# Side-chain substitutions in a minibinder against a Bacillota plasmid stabilization protein

The starting design is a helical minibinder of 91 residues that lies across the strands and adjoining loops of its target, a plasmid stabilization protein from Bacillota.

Target sequence: MMFTLRFSRQAHKFLEKQPLDVRHRIRMALLELAKNPLANRQVKRLAGTDELLRLRIGDFRVVFSIEQEELLILIIAIGNRGDIYRRL

Starting design: MTEAERILEELLRRADGLLRRAYRRFRREHGNASGSAFLQAIIFAGVDAQDGPLESPDDAEIYEAISELSDEDKRLLRRALRAIFEDIRNQ

This is the structural model for those sequences.
Amino acid sequence: MMFTLRFSRQAHKFLEKQPLDVRHRIRMALLELAKNPLANRQVKRLAGTDELLRLRIGDFRVVFSIEQEELLILIIAIGNRGDIYRRL
Amino acid sequence: MTEAERILEELLRRADGLLRRAYRRFRREHGNASGSAFLQAIIFAGVDAQDGPLESPDDAEIYEAISELSDEDKRLLRRALRAIFEDIRNQ
Repeated sequence: MMFTLRFSRQAHKFLEKQPLDVRHRIRMALLELAKNPLANRQVKRLAGTDELLRLRIGDFRVVFSIEQEELLILIIAIGNRGDIYRRL
Repeated sequence: MTEAERILEELLRRADGLLRRAYRRFRREHGNASGSAFLQAIIFAGVDAQDGPLESPDDAEIYEAISELSDEDKRLLRRALRAIFEDIRNQ
């Protein structure tokens, strides 16, 4: 089963700021996520939420949700661990 | 103003002062950053807390403020996050 990725404005801008090798690494991890999101060992549910999931890619974190009926993964935000202040 | 930001403003009016204090500090440190930026900070404080102790005092303050919310206010926060989902779906 293959999910379609849809990116928030923040996630899109974050990726545009990254060097090409980092951008490529993140995109490849997201493609693997889209193939089978619930089997991915780097995914955890965010405690205290019903819908939010986190994908770990080294020092990067991708926050996303799954829309099962639409086969859609919504990429809510992408950031570095502890790096939120630099995205502003 | 987004629906998520409107809901956040309601939450800030209702919640105990911990969340308002965290928001005021966040805005001071980030040039009067938007409510959407603060919602992102909330999300990532939660993400980072699951991976180990929070090293940033600001993230720790945000996470504590969220943890102290009543069940009703936590539901309101989840509504704000859901509004972000709907915004992305409609892009």

All structures and binding effects described here are computed, not measured.

Binder helix 3 sets I43, F44 and V47 against a surface that includes target L46, V63 and A77 to G79, while binder D51 pairs with target R54, R61 and R81. Helix 5 rests F85 and I88 on a patch around target L52, L74 and I76. Helices 2 and 4 meet the target's C-terminal tail. Each candidate is compared with the reference, the best design up to that point.

## 1. P53->D

With P53->D, predicted affinity for the target increases sharply. The proline, in a binder loop, only grazes target R81, whereas aspartate lies against it and forms a salt bridge. Binder D48 loses its contact with that arginine, but the new charge pair in this basic region probably more than compensates. The candidate becomes the reference.

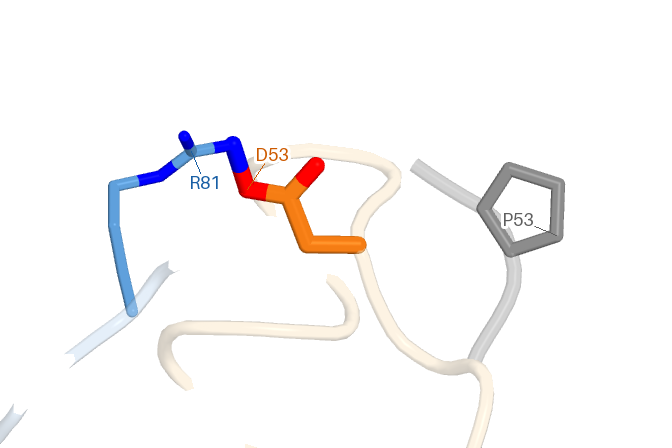
P53->D beside target R81, with the old side chain in gray, the new one in orange and target residues in blue. Only one of the repeated predictions is pictured each time, with dashes for its possible hydrogen bonds; some don't hold up in repeat predictions, and the text doesn't count them.

## 2. G46->L

After G46->L, the modelled affinity is higher. Glycine in helix 3 makes no lasting target contact, while leucine reaches target L46. Elsewhere, binder Q40 gains a hydrogen bond to the backbone of target I76, and binder I43 and R78 meet target L52 and T49, respectively. Added nonpolar burial and leucine's greater helix propensity are both plausible causes. The substitution is carried forward.

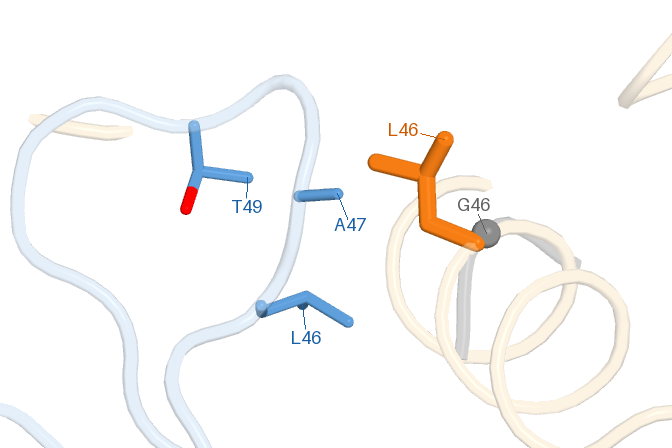
G46->L with target L46, A47 and T49.

## 3. I84->Y

What I84->Y does to predicted binding is leave it about as it is. Isoleucine in helix 5 rests on target I76, which tyrosine only brushes. Binder S56 gains contact with target G82, while binder I88 loses target R6. The shifts may offset one another, and the reference keeps isoleucine.

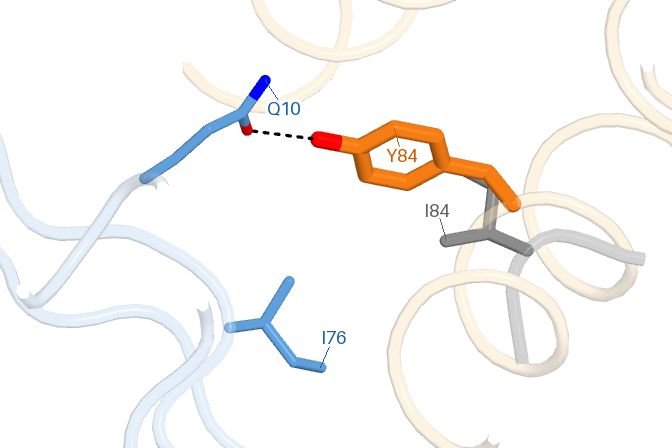
I84->Y with target Q10 and I76.

## 4. F44->D

As long as F44->D is included, the binder is expected to fall far short of the reference. The phenylalanine in helix 3 covers target V63, A77, I78 and G79. The aspartate variant cannot be placed reliably on the target, so its contacts are unknown. A small charged group is presumably a poor substitute for a ring on this nonpolar surface.

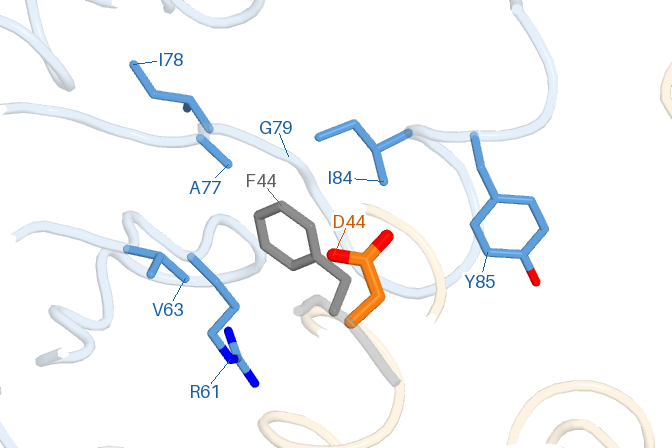
F44->D amid target R61, V63, A77 to G79, I84 and Y85.

## 5. L46->F + S56->N

Consider L46->F + S56->N, which worsens computed binding. Phenylalanine gives up the leucine's contact with target L46 and only skims target A47. The loop asparagine makes marginal contact with target G82, where serine had no stable partner. Binder I43, R78 and F85 also lose contacts. A poorly fitting ring could explain this, but neither substitution is tested alone, and both are dropped.

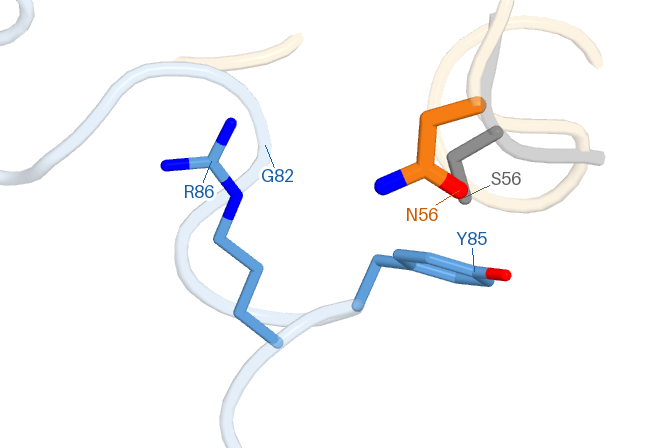
S56->N with target G82, Y85 and R86.

## 6. R78->Y

The predicted interaction between the target and the R78->Y variant suffers greatly. Arginine in helix 5 lies along target T49 and D50 and forms a salt bridge with the latter. Tyrosine touches target G48 and T49 but offers no charge, and binder R82 also loses its bridge to target D50. Leaving this acidic loop with less charge pairing is the likely cost.

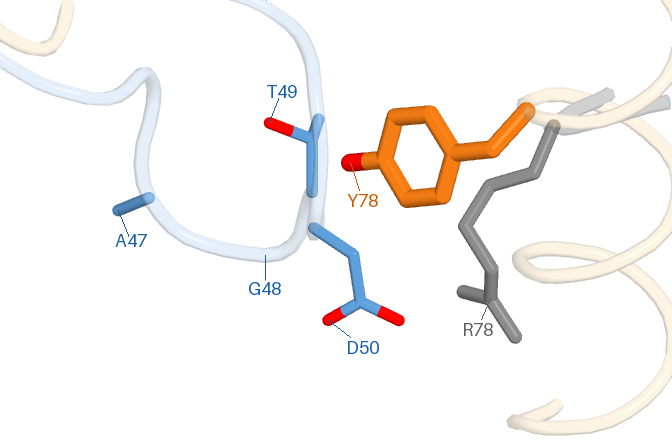
R78->Y beside target A47, G48, T49 and D50.

## 7. I43->V

In the event of I43->V, affinity is predicted to decrease. Isoleucine in helix 3 spans target L52 and V63. Valine, one carbon smaller, reaches only the latter, and neighboring binder F44 loses its own contact with target V63. The site appears to need the longer side chain, so isoleucine stays.

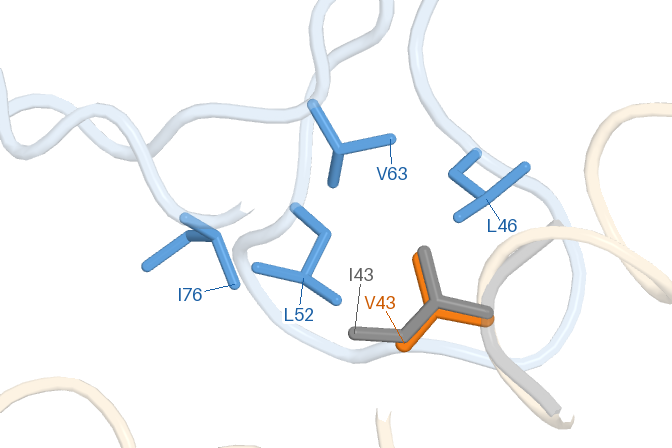
I43->V among target L46, L52, V63 and I76.

## 8. L81->T

After L81->T, the computed affinity is lower. Leucine in helix 5 lightly touches target T49 and L52, and threonine retains only a faint contact with the latter. Binder Q40 loses its hydrogen bond, and binder D53 sits less closely against target R81. The direct contacts explain little, although threonine's weaker helix propensity may unsettle the surroundings. Leucine is retained.

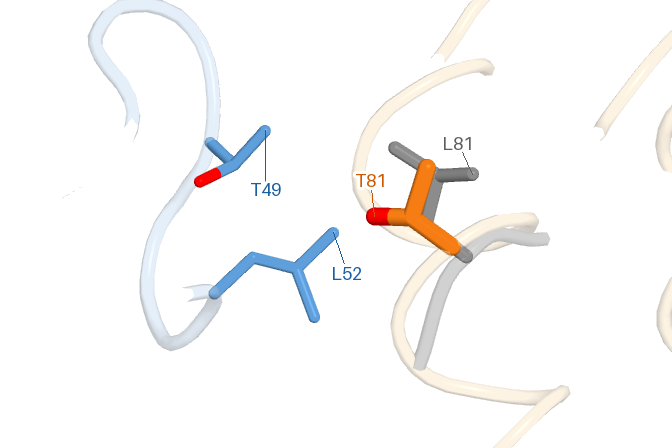
L81->T with target T49 and L52.

## 9. D58->E + D59->A

What D58->E + D59->A does to modelled binding is strengthen it. In the reference's helix 4, D58 has no persistent target contact and D59 only grazes target G82. Both replacements settle against target I84, while binder A37 gains target Y85 and binder D48 gains target G82. A longer side chain and a nonpolar methyl group plausibly suit the hydrophobic isoleucine better than short carboxylates do, though their shares cannot be separated. Both enter the reference.

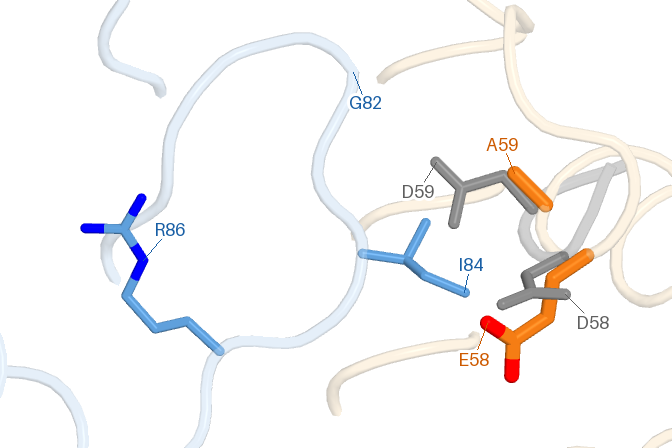
D58->E + D59->A with target G82, I84 and R86.

## 10. F44->T

As long as it carries F44->T, the binder is predicted to underperform the reference by a wide margin. Phenylalanine contacts target A77, I78, G79 and I84. Threonine meets only target I84 and Y85, leaving the strand behind. Because a neutral replacement also fares badly, the loss of the large ring probably matters here apart from any penalty for charge.

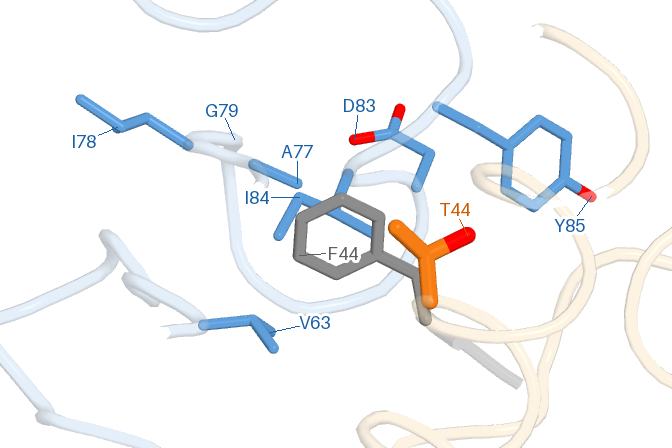
F44->T with target V63, A77 to G79 and D83 to Y85.

## 11. V47->Q + Q91->W

Consider V47->Q + Q91->W, which makes predicted binding much worse. Valine in helix 3 fits against target L46, R54 and R61, and glutamine trades target R54 for V63. At the binder's C terminus, tryptophan lies on target F7 and S8, replacing light contacts along target R6 to R9. Binder D48 loses its hold on target G82. Burying a polar amide in place of valine may be costly, but the tryptophan could also be responsible.

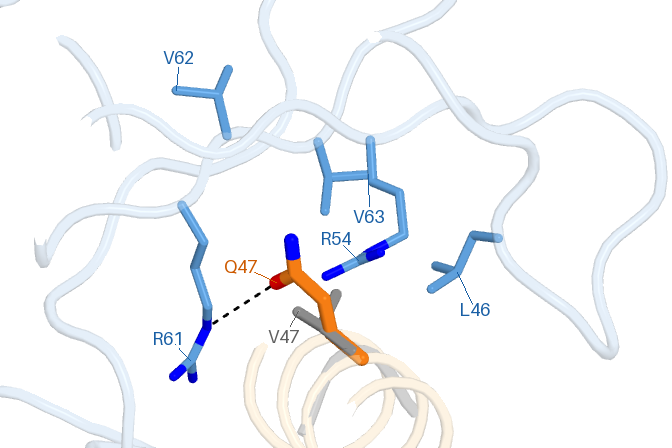
V47->Q with target L46, R54 and R61 to V63.

## 12. Q40->N + F44->N

The modelled interaction between the target and the Q40->N + F44->N variant suffers severely. Binder position 40 leaves target Q10, and position 44 leaves target A77 to G79 and I84. Both asparagines instead contact target Y85, which binder F26, H30 and A37 no longer reach. The result fits the earlier losses on removing the phenylalanine, though this pair alone cannot establish the cause.

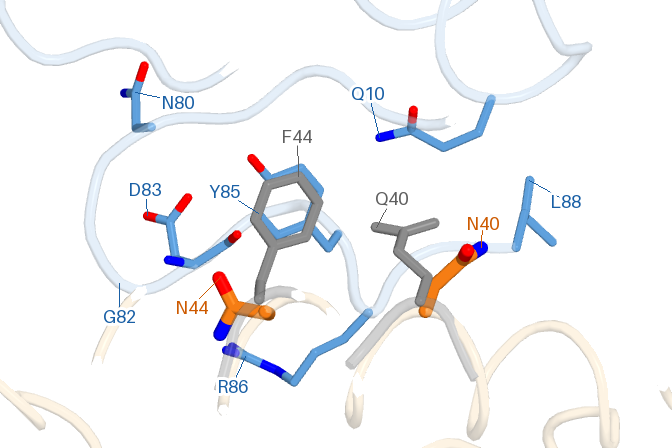
Q40->N + F44->N with target residues including Q10, N80, G82 and Y85.

## 13. E58->G

With E58->G, affinity is expected to decrease. Glutamate leans on target I84, whereas glycine only brushes target Y85. Helix 2 gains contacts with the target's tail, but binder A37, A41 and D48 lose contacts there. The glutamate may help position the tail, and glycine may also loosen helix 4. The reference is unchanged.

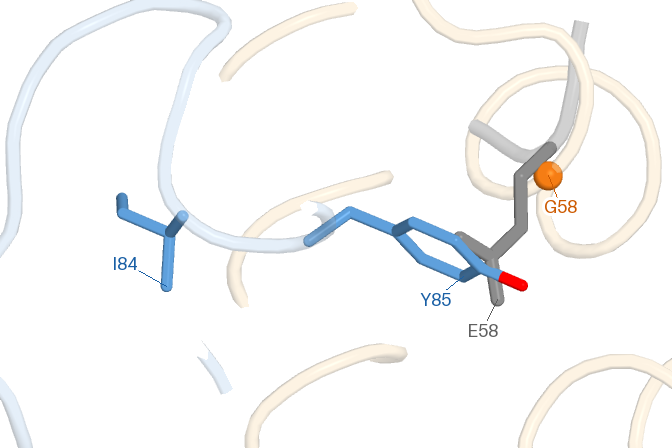
E58->G beside target I84 and Y85.

## 14. R78->W

After R78->W, the predicted affinity is lower. Tryptophan keeps contact with target T49 and adds target L52, but gives up the salt bridge to target D50. Binder I43 and F85 lose target L52 and L74, respectively. As with tyrosine, aromatic bulk does not seem to make up for the missing positive charge.

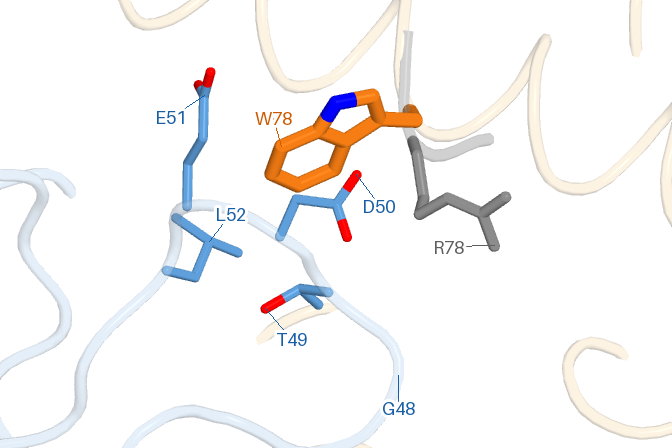
R78->W along target G48 to L52.

## 15. A59->S + R78->E

What A59->S + R78->E does to computed binding is weaken it greatly. Serine only skims target I84 and R87, where alanine sat firmly on the isoleucine. Glutamate replaces the salt bridge to target D50 with a nearby like charge. Repulsion would agree with the other results at binder position 78, although looser contact with the tail may contribute. Neither substitution is kept.

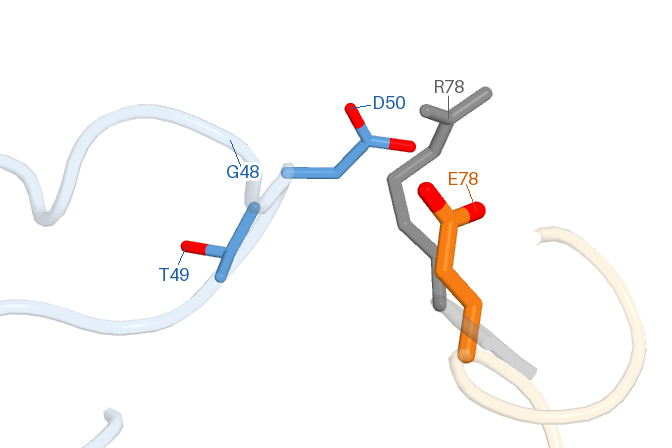
R78->E with target G48, T49 and D50.

## 16. Q40->N

With Q40->N included, the binder is expected to track the reference closely. Glutamine rests against target Q10, while the shorter asparagine only grazes target Q10, I76 and A77. That contact appears dispensable, which points to F44->N as the main cause of the loss in candidate 12. The reference keeps glutamine.

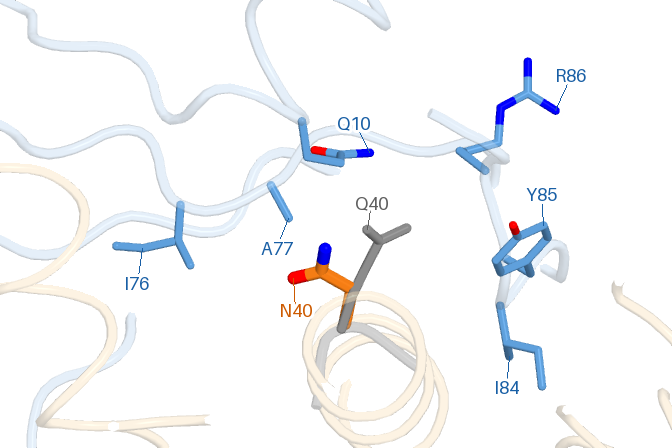
Q40->N with target Q10, I76, A77 and I84 to R86.

## 17. I88->M

Consider I88->M, which leaves predicted binding essentially alone. Methionine in helix 5 preserves the isoleucine's contacts with target R6, S8, L74 and I76, adds target F7, and makes a backbone hydrogen bond with target R6. Either hydrophobic side chain seems to cover the patch adequately, and the substitution is not carried forward.

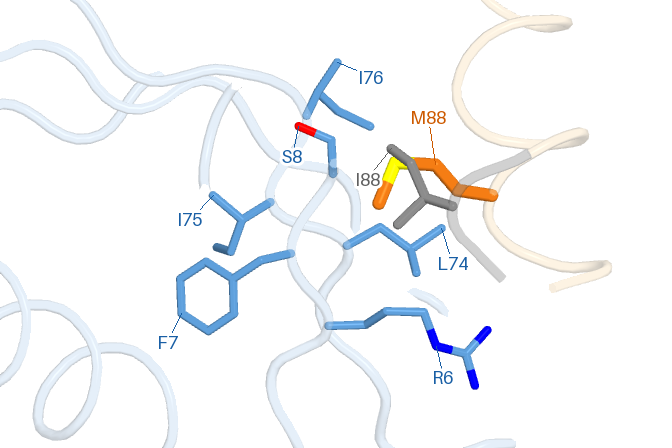
I88->M with target R6 to S8 and L74 to I76.

## 18. D48->Y

The computed interaction between the target and the D48->Y variant is largely unaffected. Aspartate in helix 3 hydrogen-bonds to the backbone of target G82. Tyrosine bonds instead to the backbone of target N80 and D83 and stretches along target R81 to I84. Binder A59 and I88 lose target I84 and L74, respectively, which may cancel the gain. Aspartate stays.

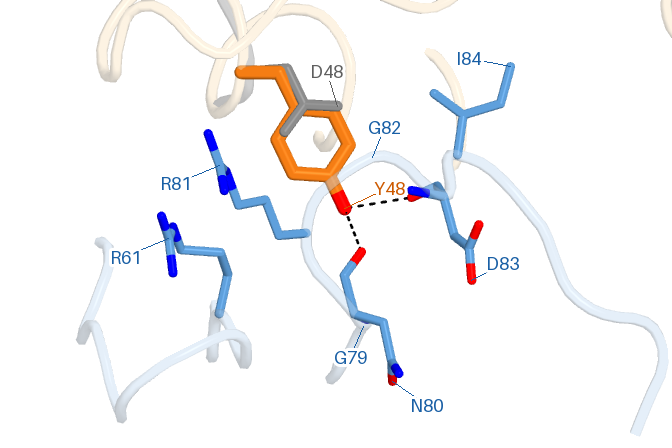
D48->Y with target R61 and G79 to I84.

## 19. Q50->F + R78->E

In the event of Q50->F + R78->E, predicted affinity falls steeply. Glutamine in helix 3 hydrogen-bonds to the backbone of target R45 and A47. Phenylalanine touches target K44 and L46 but cannot make those bonds. Glutamate again brings a negative charge near target D50, and binder I43, L46 and F85 lose nonpolar contacts. Both candidates containing R78->E fare very poorly, but neither isolates it, so the effect of Q50->F remains uncertain.

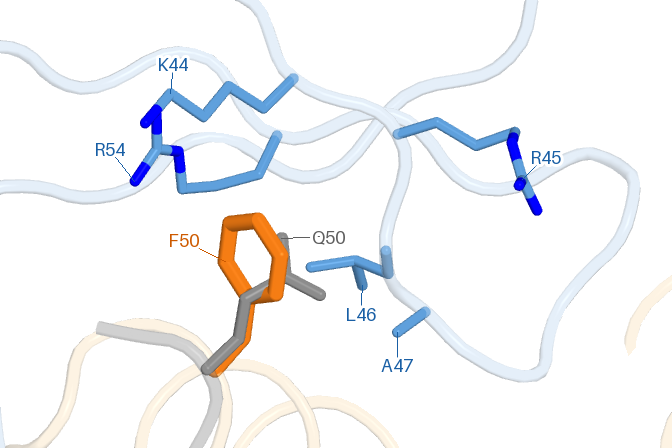
Q50->F with target K44 to A47 and R54.

## The best design and what the target favors

Candidate 9 is the best design overall. It carries P53->D + G46->L + D58->E + D59->A, is predicted to bind far better than the start, and has a confidently modelled interface.

Final design: MTEAERILEELLRRADGLLRRAYRRFRREHGNASGSAFLQAIIFALVDAQDGDLESPEAAEIYEAISELSDEDKRLLRRALRAIFEDIRNQ

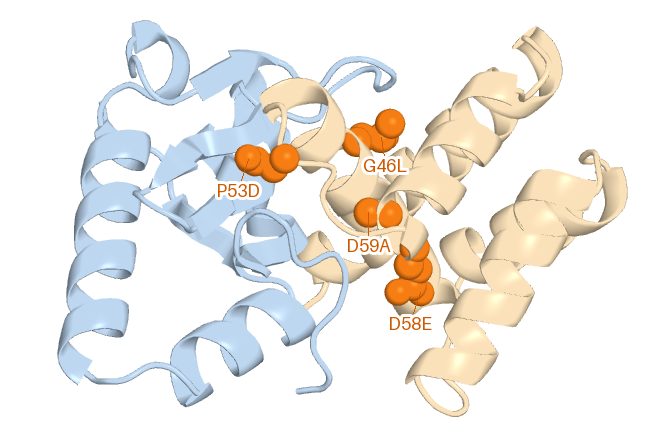
The final complex, with the target in pale blue, the binder in pale orange and side chains that differ from the start as orange spheres.

The predictions favor a hydrophobic center on binder helix 3: phenylalanine at position 44 over target A77 to G79, isoleucine at 43 reaching target L52 and V63, and leucine at 46 against target L46. Binder V47 and the hydrogen-bonding Q50 also seem worth keeping, although the evidence comes only from paired substitutions.

Around this center, they favor complementary charges, with binder D51 and D53 facing the cluster of target R54, R61 and R81, and binder R78 facing target D50. Binder E58 and A59 together suit target I84, while binder F85 and I88 cover target L74 and I76. Binder positions 40, 48, 84 and 88 tolerate the replacements tried, and extra contacts there do not by themselves raise predicted affinity.

The changes the predictions disfavor are small polar or charged residues at binder position 44, loss of the positive charge at 78, a shorter side chain at 43, glycine at 58 and threonine at 81.